Design review of an antibody Fv against UPF0250 protein IL0958

The binder covers a surface of UPF0250 protein IL0958, from Idiomarina loihiensis, that runs from two helices across an acidic loop to neighboring strands. The heavy chain lies mainly over the helices and loop, and the light chain over the strands.

Target sequence: MQKTRFDELVDFPCHFTFKVMGVASDSLPDQVVEVLQEHAPGDYSPSVKPSSKGNYHSISVAVRVESQQHIEILYRSLSDIEDVRYVL

Starting design: VH: QVQLVQSGAEVKKPGASVKVSCKASGYSITVSSMHWVRQAPGQGLEWMGRIKLYDGETKYAPRLQDRVTMTRDTSTSTVYMELSSLRSEDTAVYYCARRQMLSLGYWGQGTTVTVSS VL: DVVMTQSPLSLPVTLGQPASISCKSSQSLLDDFGRNLLNWFQQRPGQSPRRLIYWASIRDSGVPDRFSGSGSGTDFTLKISRVEAEDVGVYYCMQSLQLPFTFGQGTRLEIK

A model of the two together, with the target as the first chain:
């Protein structure tokens, strides 16, 4: 049986892509970037697509994350945006 | 950690207005929303409204729409709820609560407002 | 508005025994992403509400595992597997699917 070290499964820092699903709003991508600047300062160009359900936008952004805790902070902070309904 | 600290107790006469503040610490308030919920003595919880912190957009409970105003000051991380034309039935504890996980995850300590002649 | 109905409104319980509180909504609380947006709060005497459960069944951080939530659609339950003295207070369900957010009437849990 092959033994896998735990830390070989989780290499940080790495780039993690968040997909943010929210009610369509012109300011939603800017709010996503504001969360990112607070927790992961950097230059961001989120991609925005209408979702198949019409009134939602899907916002994708790659973020350099330093740890699992950093991912969890970002997940919760993105979910706190009023118009956000789901974060992947 | 997130903390919401509200202004102190108020005693008002009917017809007056009250303005309650809620100061946030431990996070930026610019992307979430702040909700206000009140509780009359011995009664349940009543949602009053919310303000989006990014742009100041508000939604109010229809029963209170004509008398409630919510504002925010992002430079001090503070939101305000003002209720005008006070009546005795407005006697309650007023809570601010922050949106979190599609819910109300953090609550202020409450502000008692007493309306009596 | 979504009407939330709790039962019982008064719940005397012997220490160490289980407790169960029902919450029913006037419409489904299922969102477009498959979650039930039903929340449970505890309010101890003289304190602010504290969230116990969100999304019908997810325990909030720091909430003891004797608290559990279940249900779907319109019918939801909060259970306490073994009631402790610190559990005295009023329990509220709240829907967060749509504005205005609406609460059940509350269930007063007391030790008899």
């Amino acid at each position: 049986m092959q033994k896998t070290r735990f830390d070989e499964l989780v290499d940080f820092p790495c780039h993690f892509t968040f997909k943010v699903m929210g009610v369509a709003s012109d300011s939603l991508p800017d709010q996503v970037v504001e969360v990112l600047q607070e927790h992961a300062p950097g230059d961001y160009s989120p991609s925005v697509k209408p979702s198949s359900k019409g009134n939602y936008h899907s916002i994708s952004v790659a973020v350099r994350v330093e740890s699992q805790q950093h991912i969890e902070i970002l997940y919760r902070s993105l979910s706190d945006i009023e118009d956000v309904r789901y974060v992947l | 950690q997130v903390q919401l600290v509200q202004s102190g107790a108020e005693v008002k006469k009917p017809g007056a207005s009250v303005k309650v503040s809620c100061k946030a610490s431990g996070y930026s308030i610019t992307v979430s929303s702040m909700h206000w919920v009140r509780q009359a003595p011995g009664q349940g919880l009543e949602w009053m409204g919310r303000i989006k912190l990014y742009d100041g957009e508000t939604k109010y409970a229809p029963r209170l729409q004509d008398r409630v105003t919510m504002t925010r000051d992002t430079s001090t991380s503070t939101v305000y709820m003002e209720l005008s034309s006070l009546r005795s039935e407005d006697t309650a504890v007023y809570y601010c609560a922050r949106r979190q996980m599609l819910s109300l995850g953090y609550w202020g300590q409450g502000t008692t407002v007493t309306v009596s002649s | 508005d979504v009407v939330m109905t709790q039962s019982p409104l008064s719940l005397p319980v012997t220490l160490g025994q289980p407790a169960s509180i029902s919450c029913k909504s006037s419409q489904s609380l299922l969102d477009d992403f498959g979650r039930n947006l039903l929340n449970w709060f505890q309010q101890r005497p003289g304190q602010s509400p504290r969230r116990l459960i969100y999304w019908a069944s997810i325990r909030d951080s720091g909430v003891p595992d004797r608290f559990s939530g279940s249900g779907s659609g319109t019918d939801f339950t909060l259970k306490i597997s073994r009631v402790e003295a610190e559990d005295v207070g009023v329990y509220y369900c709240m829907q967060s699917l749509q504005l205005p957010f609406t609460f059940g009437q509350g269930t007063r849990l007391e030790i008899k």

All structures and binding outcomes described here are computed predictions, and none comes from an assay. Residues are numbered sequentially along each chain. Each step makes substitutions in the template, meaning the best design so far.

Step 1. Heavy-chain Leu53 to Ala, light-chain Arg35 to Gln and light-chain Phe101 to Trp are together predicted to destabilize the complex greatly. Of the original residues, only Arg35 steadily contacts the target, hydrogen bonding to the backbone of its Arg85 and resting against its Tyr86. The variant cannot be placed reliably on the target, so the cause remains unclear. The starting design stays the template.

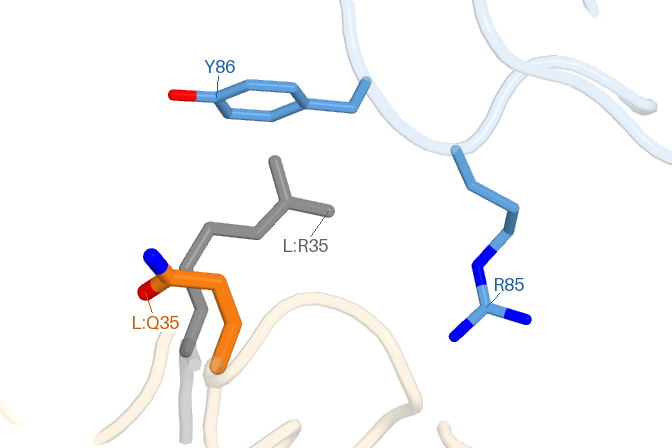
Light-chain Arg35 to Gln near target Arg85 and Tyr86, with the old side chain gray, the new one orange and target residues blue. Here and below, any dashes link polar atoms that lie close in one sampled model; the text follows the consensus of the predictions, so the two can differ.

Step 2. Heavy-chain Val31 to Thr leaves predicted stability about the same. In CDR-H1, the similarly shaped threonine keeps valine's packing against target Gln31, Glu34 and Val35 and its backbone hydrogen bond with target Glu82, though it loses target Ile81. The site appears to tolerate a hydroxyl without rewarding it, and the template is unchanged.

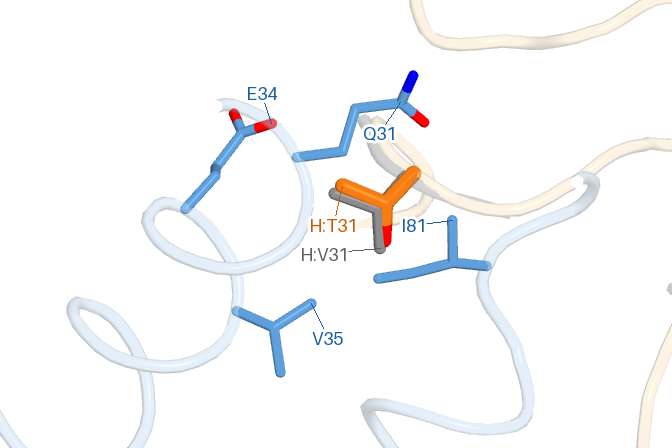
Heavy-chain Val31 to Thr with target Gln31, Glu34, Val35 and Ile81.

Step 3. Pairing heavy-chain Thr30 to Arg with heavy-chain Gln100 to Glu is predicted to stabilize the complex slightly. Arg30 replaces a hydrogen bond to target Glu34 with a salt bridge and packing. In CDR-H3, Glu100 trades packing against target Asp80 for a salt bridge with target Arg76, although its negative charge sits close to that aspartate. Either new charge pair could account for the gain, and both substitutions enter the template.

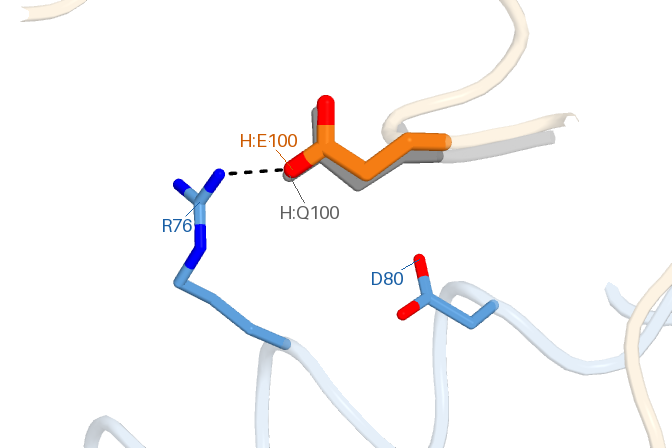
Heavy-chain Gln100 to Glu beside target Arg76 and Asp80.

Step 4. On this new template, heavy-chain Val31 to Thr makes no appreciable difference to predicted stability. Threonine retains all of valine's contacts, this time including target Ile81. Elsewhere, target Asp80 gains a hydrogen bond from heavy-chain Tyr27 and loses its salt bridge with heavy-chain Arg98, changes that may offset each other. Valine stays.

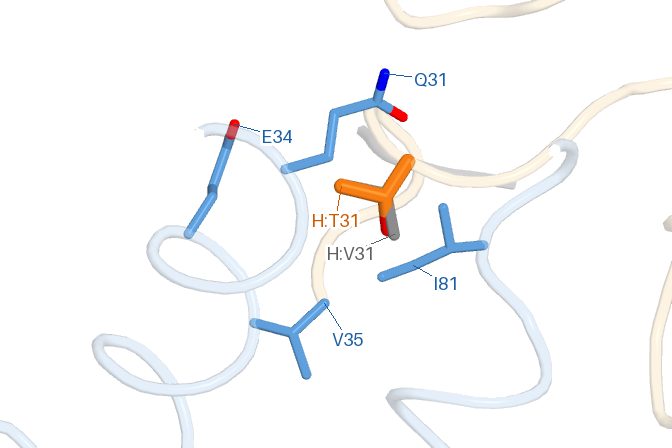
Heavy-chain Val31 to Thr among target Gln31, Glu34, Val35 and Ile81.

Step 5. The combination of heavy-chain Ser32 to Arg, heavy-chain Glu100 to Lys and light-chain Arg35 to Ile is predicted to destabilize the complex. Arg32 gives up a hydrogen bond to the backbone of target Asp80 and forms a salt bridge with target Glu38. Lys100 cannot pair with target Arg76, and Ile35 still meets target Tyr86 but has no side-chain donor for the backbone of target Arg85. Heavy-chain Arg98 also loses its salt bridge. The losses plausibly outweigh the new pair, and nothing is carried forward.

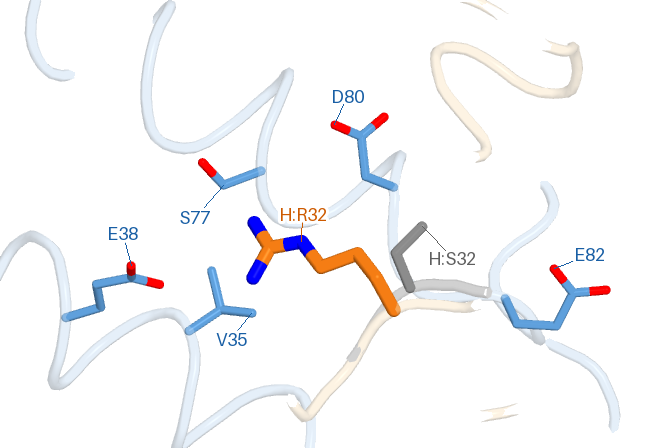
Heavy-chain Ser32 to Arg with target Val35, Glu38, Ser77, Asp80 and Glu82.

Step 6. Heavy-chain Ser32 to Ala is predicted to stabilize the complex slightly, and joins the template. Removing the hydroxyl ends the hydrogen bond to the backbone of target Asp80, and alanine makes no lasting target contact. However, the backbone of heavy-chain Ser28 regains a hydrogen bond to target Glu38, so the benefit may come from how CDR-H1 settles.

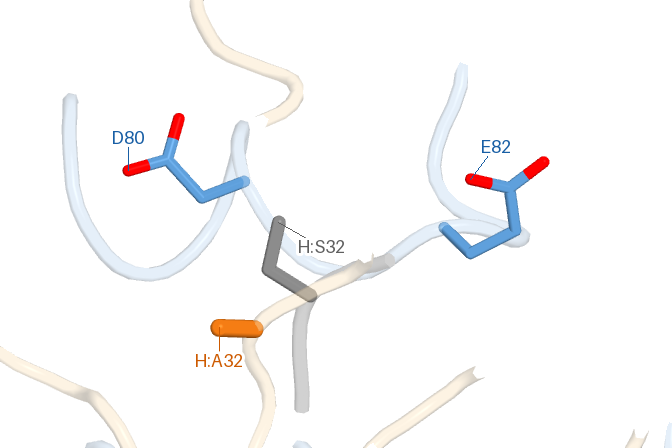
Heavy-chain Ser32 to Ala near target Asp80 and Glu82.

Step 7. With heavy-chain Tyr54 to Ser, heavy-chain Arg99 to Tyr and light-chain Arg35 to Asn, the prediction is a greatly destabilized complex. In the template, Tyr54 lies against target Gln31 and Glu34, and Arg35 meets target Arg85 and Tyr86. Arg99 pairs with target Glu82 and hydrogen bonds to the target backbone from Ser79 through Glu82 and at Val84. Tyrosine is unlikely to reproduce that network, but the variant has no dependable modelled pose and blame cannot be divided. The template stands.

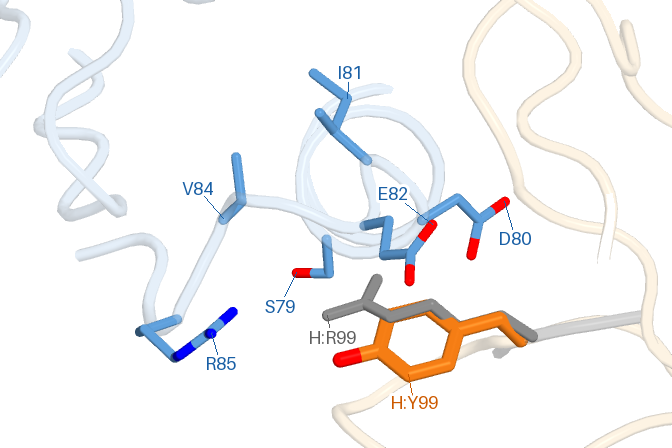
Heavy-chain Arg99 to Tyr with target Ser79, Asp80, Ile81, Glu82, Val84 and Arg85.

Step 8. Heavy-chain Val31 to Thr with light-chain Arg35 to Asn is predicted to be roughly neutral. Thr31 keeps target Gln31 and Val35, loses target Ile81 and adds a backbone hydrogen bond with target Glu82. The shorter Asn35 loses the bond to target Arg85 and only grazes target Tyr86, which suggests that the light-chain arginine is dispensable in this setting. Neither substitution is kept.

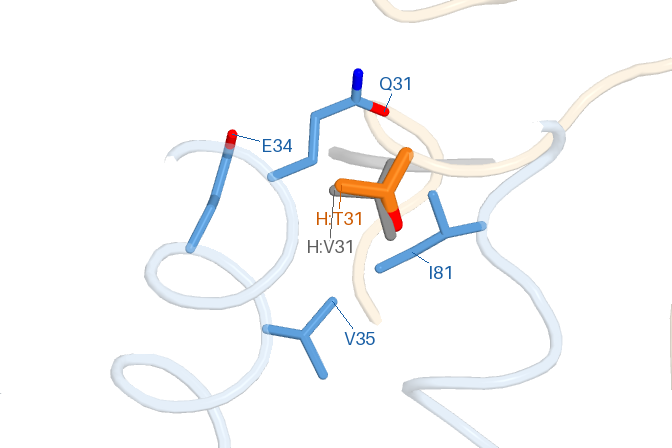
Heavy-chain Val31 to Thr beside target Gln31, Glu34, Val35 and Ile81.

Step 9. Changing heavy-chain Tyr54 to Arg, in CDR-H2, is predicted to destabilize the complex. Arginine preserves the packing against target Gln31 and Glu34 and adds a salt bridge to the latter. Meanwhile, heavy-chain Arg30 loses its own bridge to that glutamate, and heavy-chain Arg99 loses its bridge to target Glu82. The added charge seems to compete for a partner already taken, and the template keeps tyrosine.

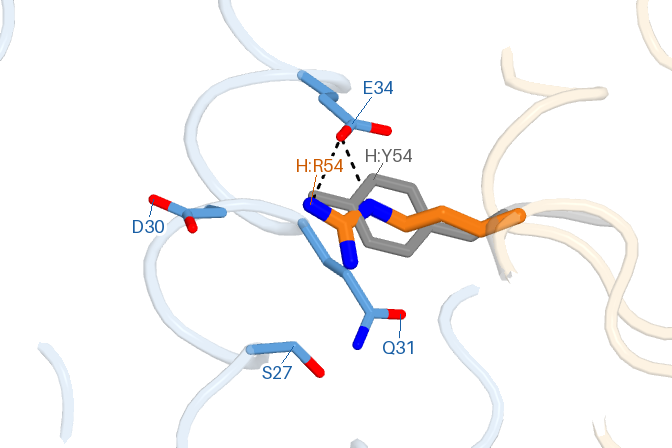
Heavy-chain Tyr54 to Arg with target Ser27, Asp30, Gln31 and Glu34.

Step 10. Three heavy-chain substitutions, Ile29 to Val, Val31 to Thr and Glu100 to Gln, are predicted to stabilize the complex, and all pass into the template. Val29 drops a faint contact with target Glu38, while Thr31 exchanges target Ile81 for Glu34. Gln100 gives up the salt bridge with target Arg76 but removes a negative charge beside target Asp80. Heavy-chain Tyr27 gains packing against target Ile73 and Asp80, so a better-seated CDR-H1 is a possible explanation, though no single substitution can be credited.

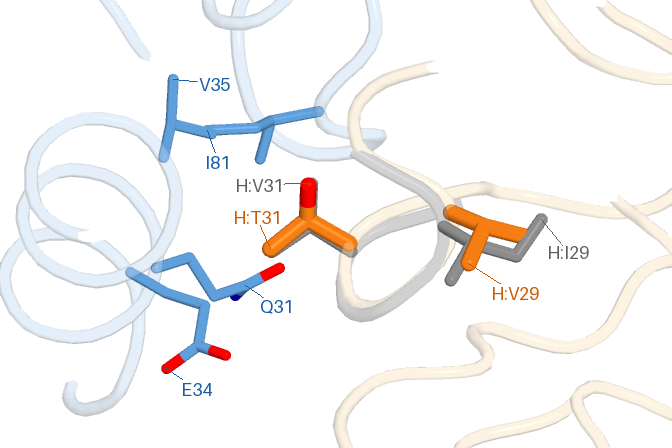
Heavy-chain Val31 to Thr and Ile29 to Val with target Gln31, Glu34, Val35 and Ile81.

Step 11. Heavy-chain Tyr27 to Phe and heavy-chain Arg50 to Asp bring a large predicted destabilization. Tyr27 hydrogen bonds to target Asp80 and lies against target Ile73, Arg76 and Ser77, whereas phenylalanine merely brushes target Glu38. At heavy-chain position 50, a salt bridge with target Glu82 becomes a close approach of two negative charges. Both changes look costly, but their shares are unknown, and neither is adopted.

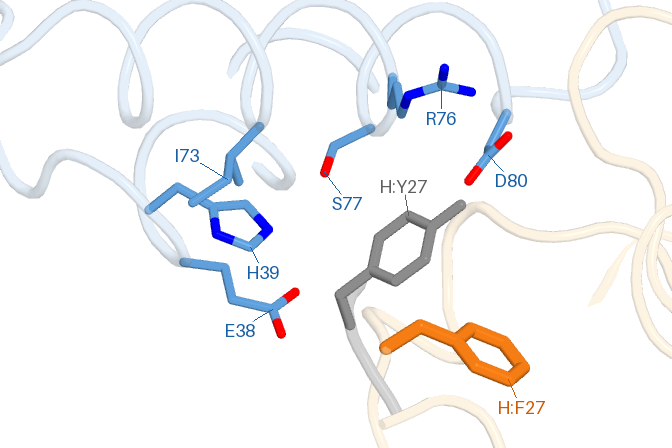
Heavy-chain Tyr27 to Phe with target Glu38, His39, Ile73, Arg76, Ser77 and Asp80.

Step 12. Heavy-chain Gln100 to Glu, taken alone, leaves the complex about as stable in the prediction. Glutamine only skims target Arg76 and Asp80, and glutamate sits near the aspartate without recovering the salt bridge to the arginine. The choice between them seems to matter little in this template, which retains glutamine.

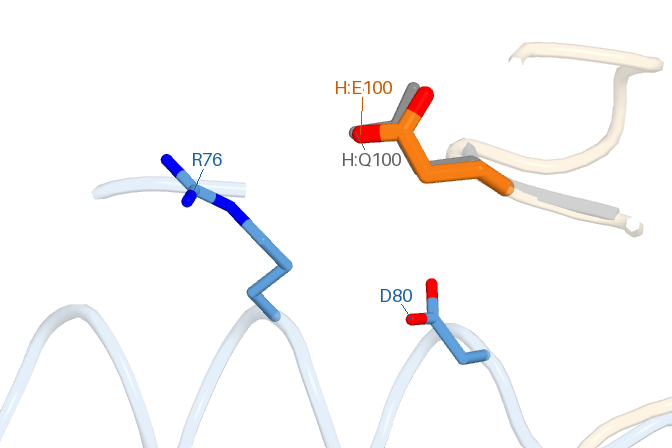
Heavy-chain Gln100 to Glu near target Arg76 and Asp80.

Step 13. Made together, heavy-chain Ser28 to Gly, heavy-chain Leu102 to Asn and light-chain Arg35 to Gln are predicted to destabilize the complex. Gly28 keeps the backbone bond to target Glu38 but lacks the hydroxyl that bonds to target His39 and Ser77. Asn102 loses most of leucine's contact with target Arg85, and Gln35 stays against target Tyr86 without bonding to the target backbone. Given step 8, the heavy-chain changes are the likelier causes, though neither is isolated. The template is unchanged.

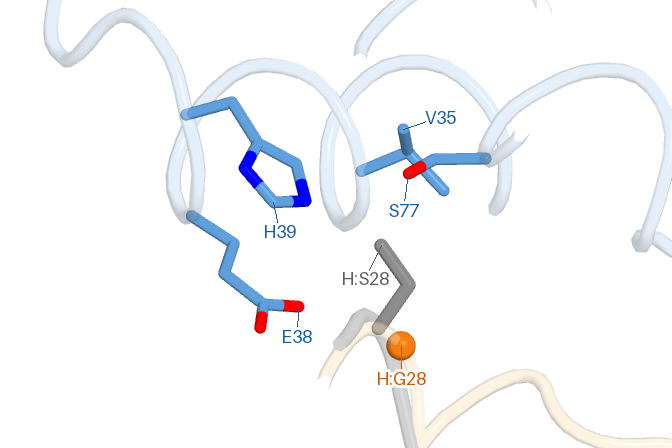
Heavy-chain Ser28 to Gly with target Val35, Glu38, His39 and Ser77.

Step 14. Heavy-chain Arg99 to Val is predicted to destabilize the complex. Valine still touches target Glu82 but cannot donate arginine's hydrogen bonds to the backbone of target Asp80, Ile81, Glu82 and Val84. Neither a new bond from heavy-chain His35 to target Glu82 nor the removal of a positive charge near target Arg85 appears to compensate. Arginine stays.

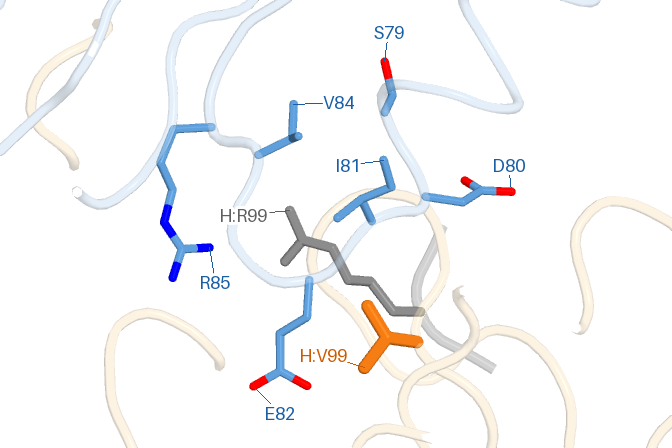
Heavy-chain Arg99 to Val with target Ser79, Asp80, Ile81, Glu82, Val84 and Arg85.

The best design is the template from step 10, predicted to form a far more stable complex than the starting design. It carries heavy-chain Ile29 to Val, Thr30 to Arg, Val31 to Thr and Ser32 to Ala, all in CDR-H1.

Final design: VH: QVQLVQSGAEVKKPGASVKVSCKASGYSVRTASMHWVRQAPGQGLEWMGRIKLYDGETKYAPRLQDRVTMTRDTSTSTVYMELSSLRSEDTAVYYCARRQMLSLGYWGQGTTVTVSS VL: DVVMTQSPLSLPVTLGQPASISCKSSQSLLDDFGRNLLNWFQQRPGQSPRRLIYWASIRDSGVPDRFSGSGSGTDFTLKISRVEAEDVGVYYCMQSLQLPFTFGQGTRLEIK

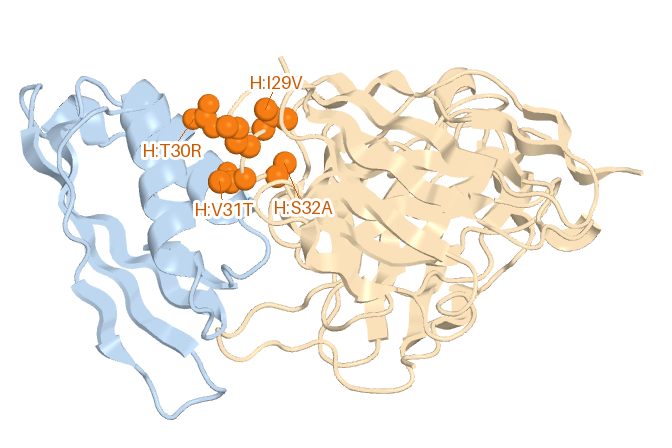
The whole final complex, with the target pale blue, the binder pale orange and side chains that differ from the start as orange spheres.

The predictions favor a binder that meets the target's acidic stretch with positive side chains: heavy-chain Arg98 at target Asp80, heavy-chain Arg50 at target Glu82 and heavy-chain Lys52 at target Asp83. Heavy-chain position 99 favors a long hydrogen-bond donor that reaches the loop backbone, a preference supported by a single substitution.

Along the helices, the favored heavy-chain arrangement has tyrosines at 27 and 54 for packing, a hydrogen-bonding serine at 28, arginine at 30 facing target Glu34, and compact residues at 29, 31 and 32. On the strands, heavy-chain Leu102 offers a nonpolar surface to target Arg85, and light-chain Phe33 sets an aromatic ring against target Met21, Tyr56 and Tyr86. Many of these roles are inferred from contacts or combined substitutions.

The predictions argue against a second arginine competing for target Glu34 and against a short nonpolar residue at heavy-chain 99. Less directly, they discourage placing an acid beside target Glu82 or stripping the hydroxyls from heavy-chain Tyr27 and Ser28.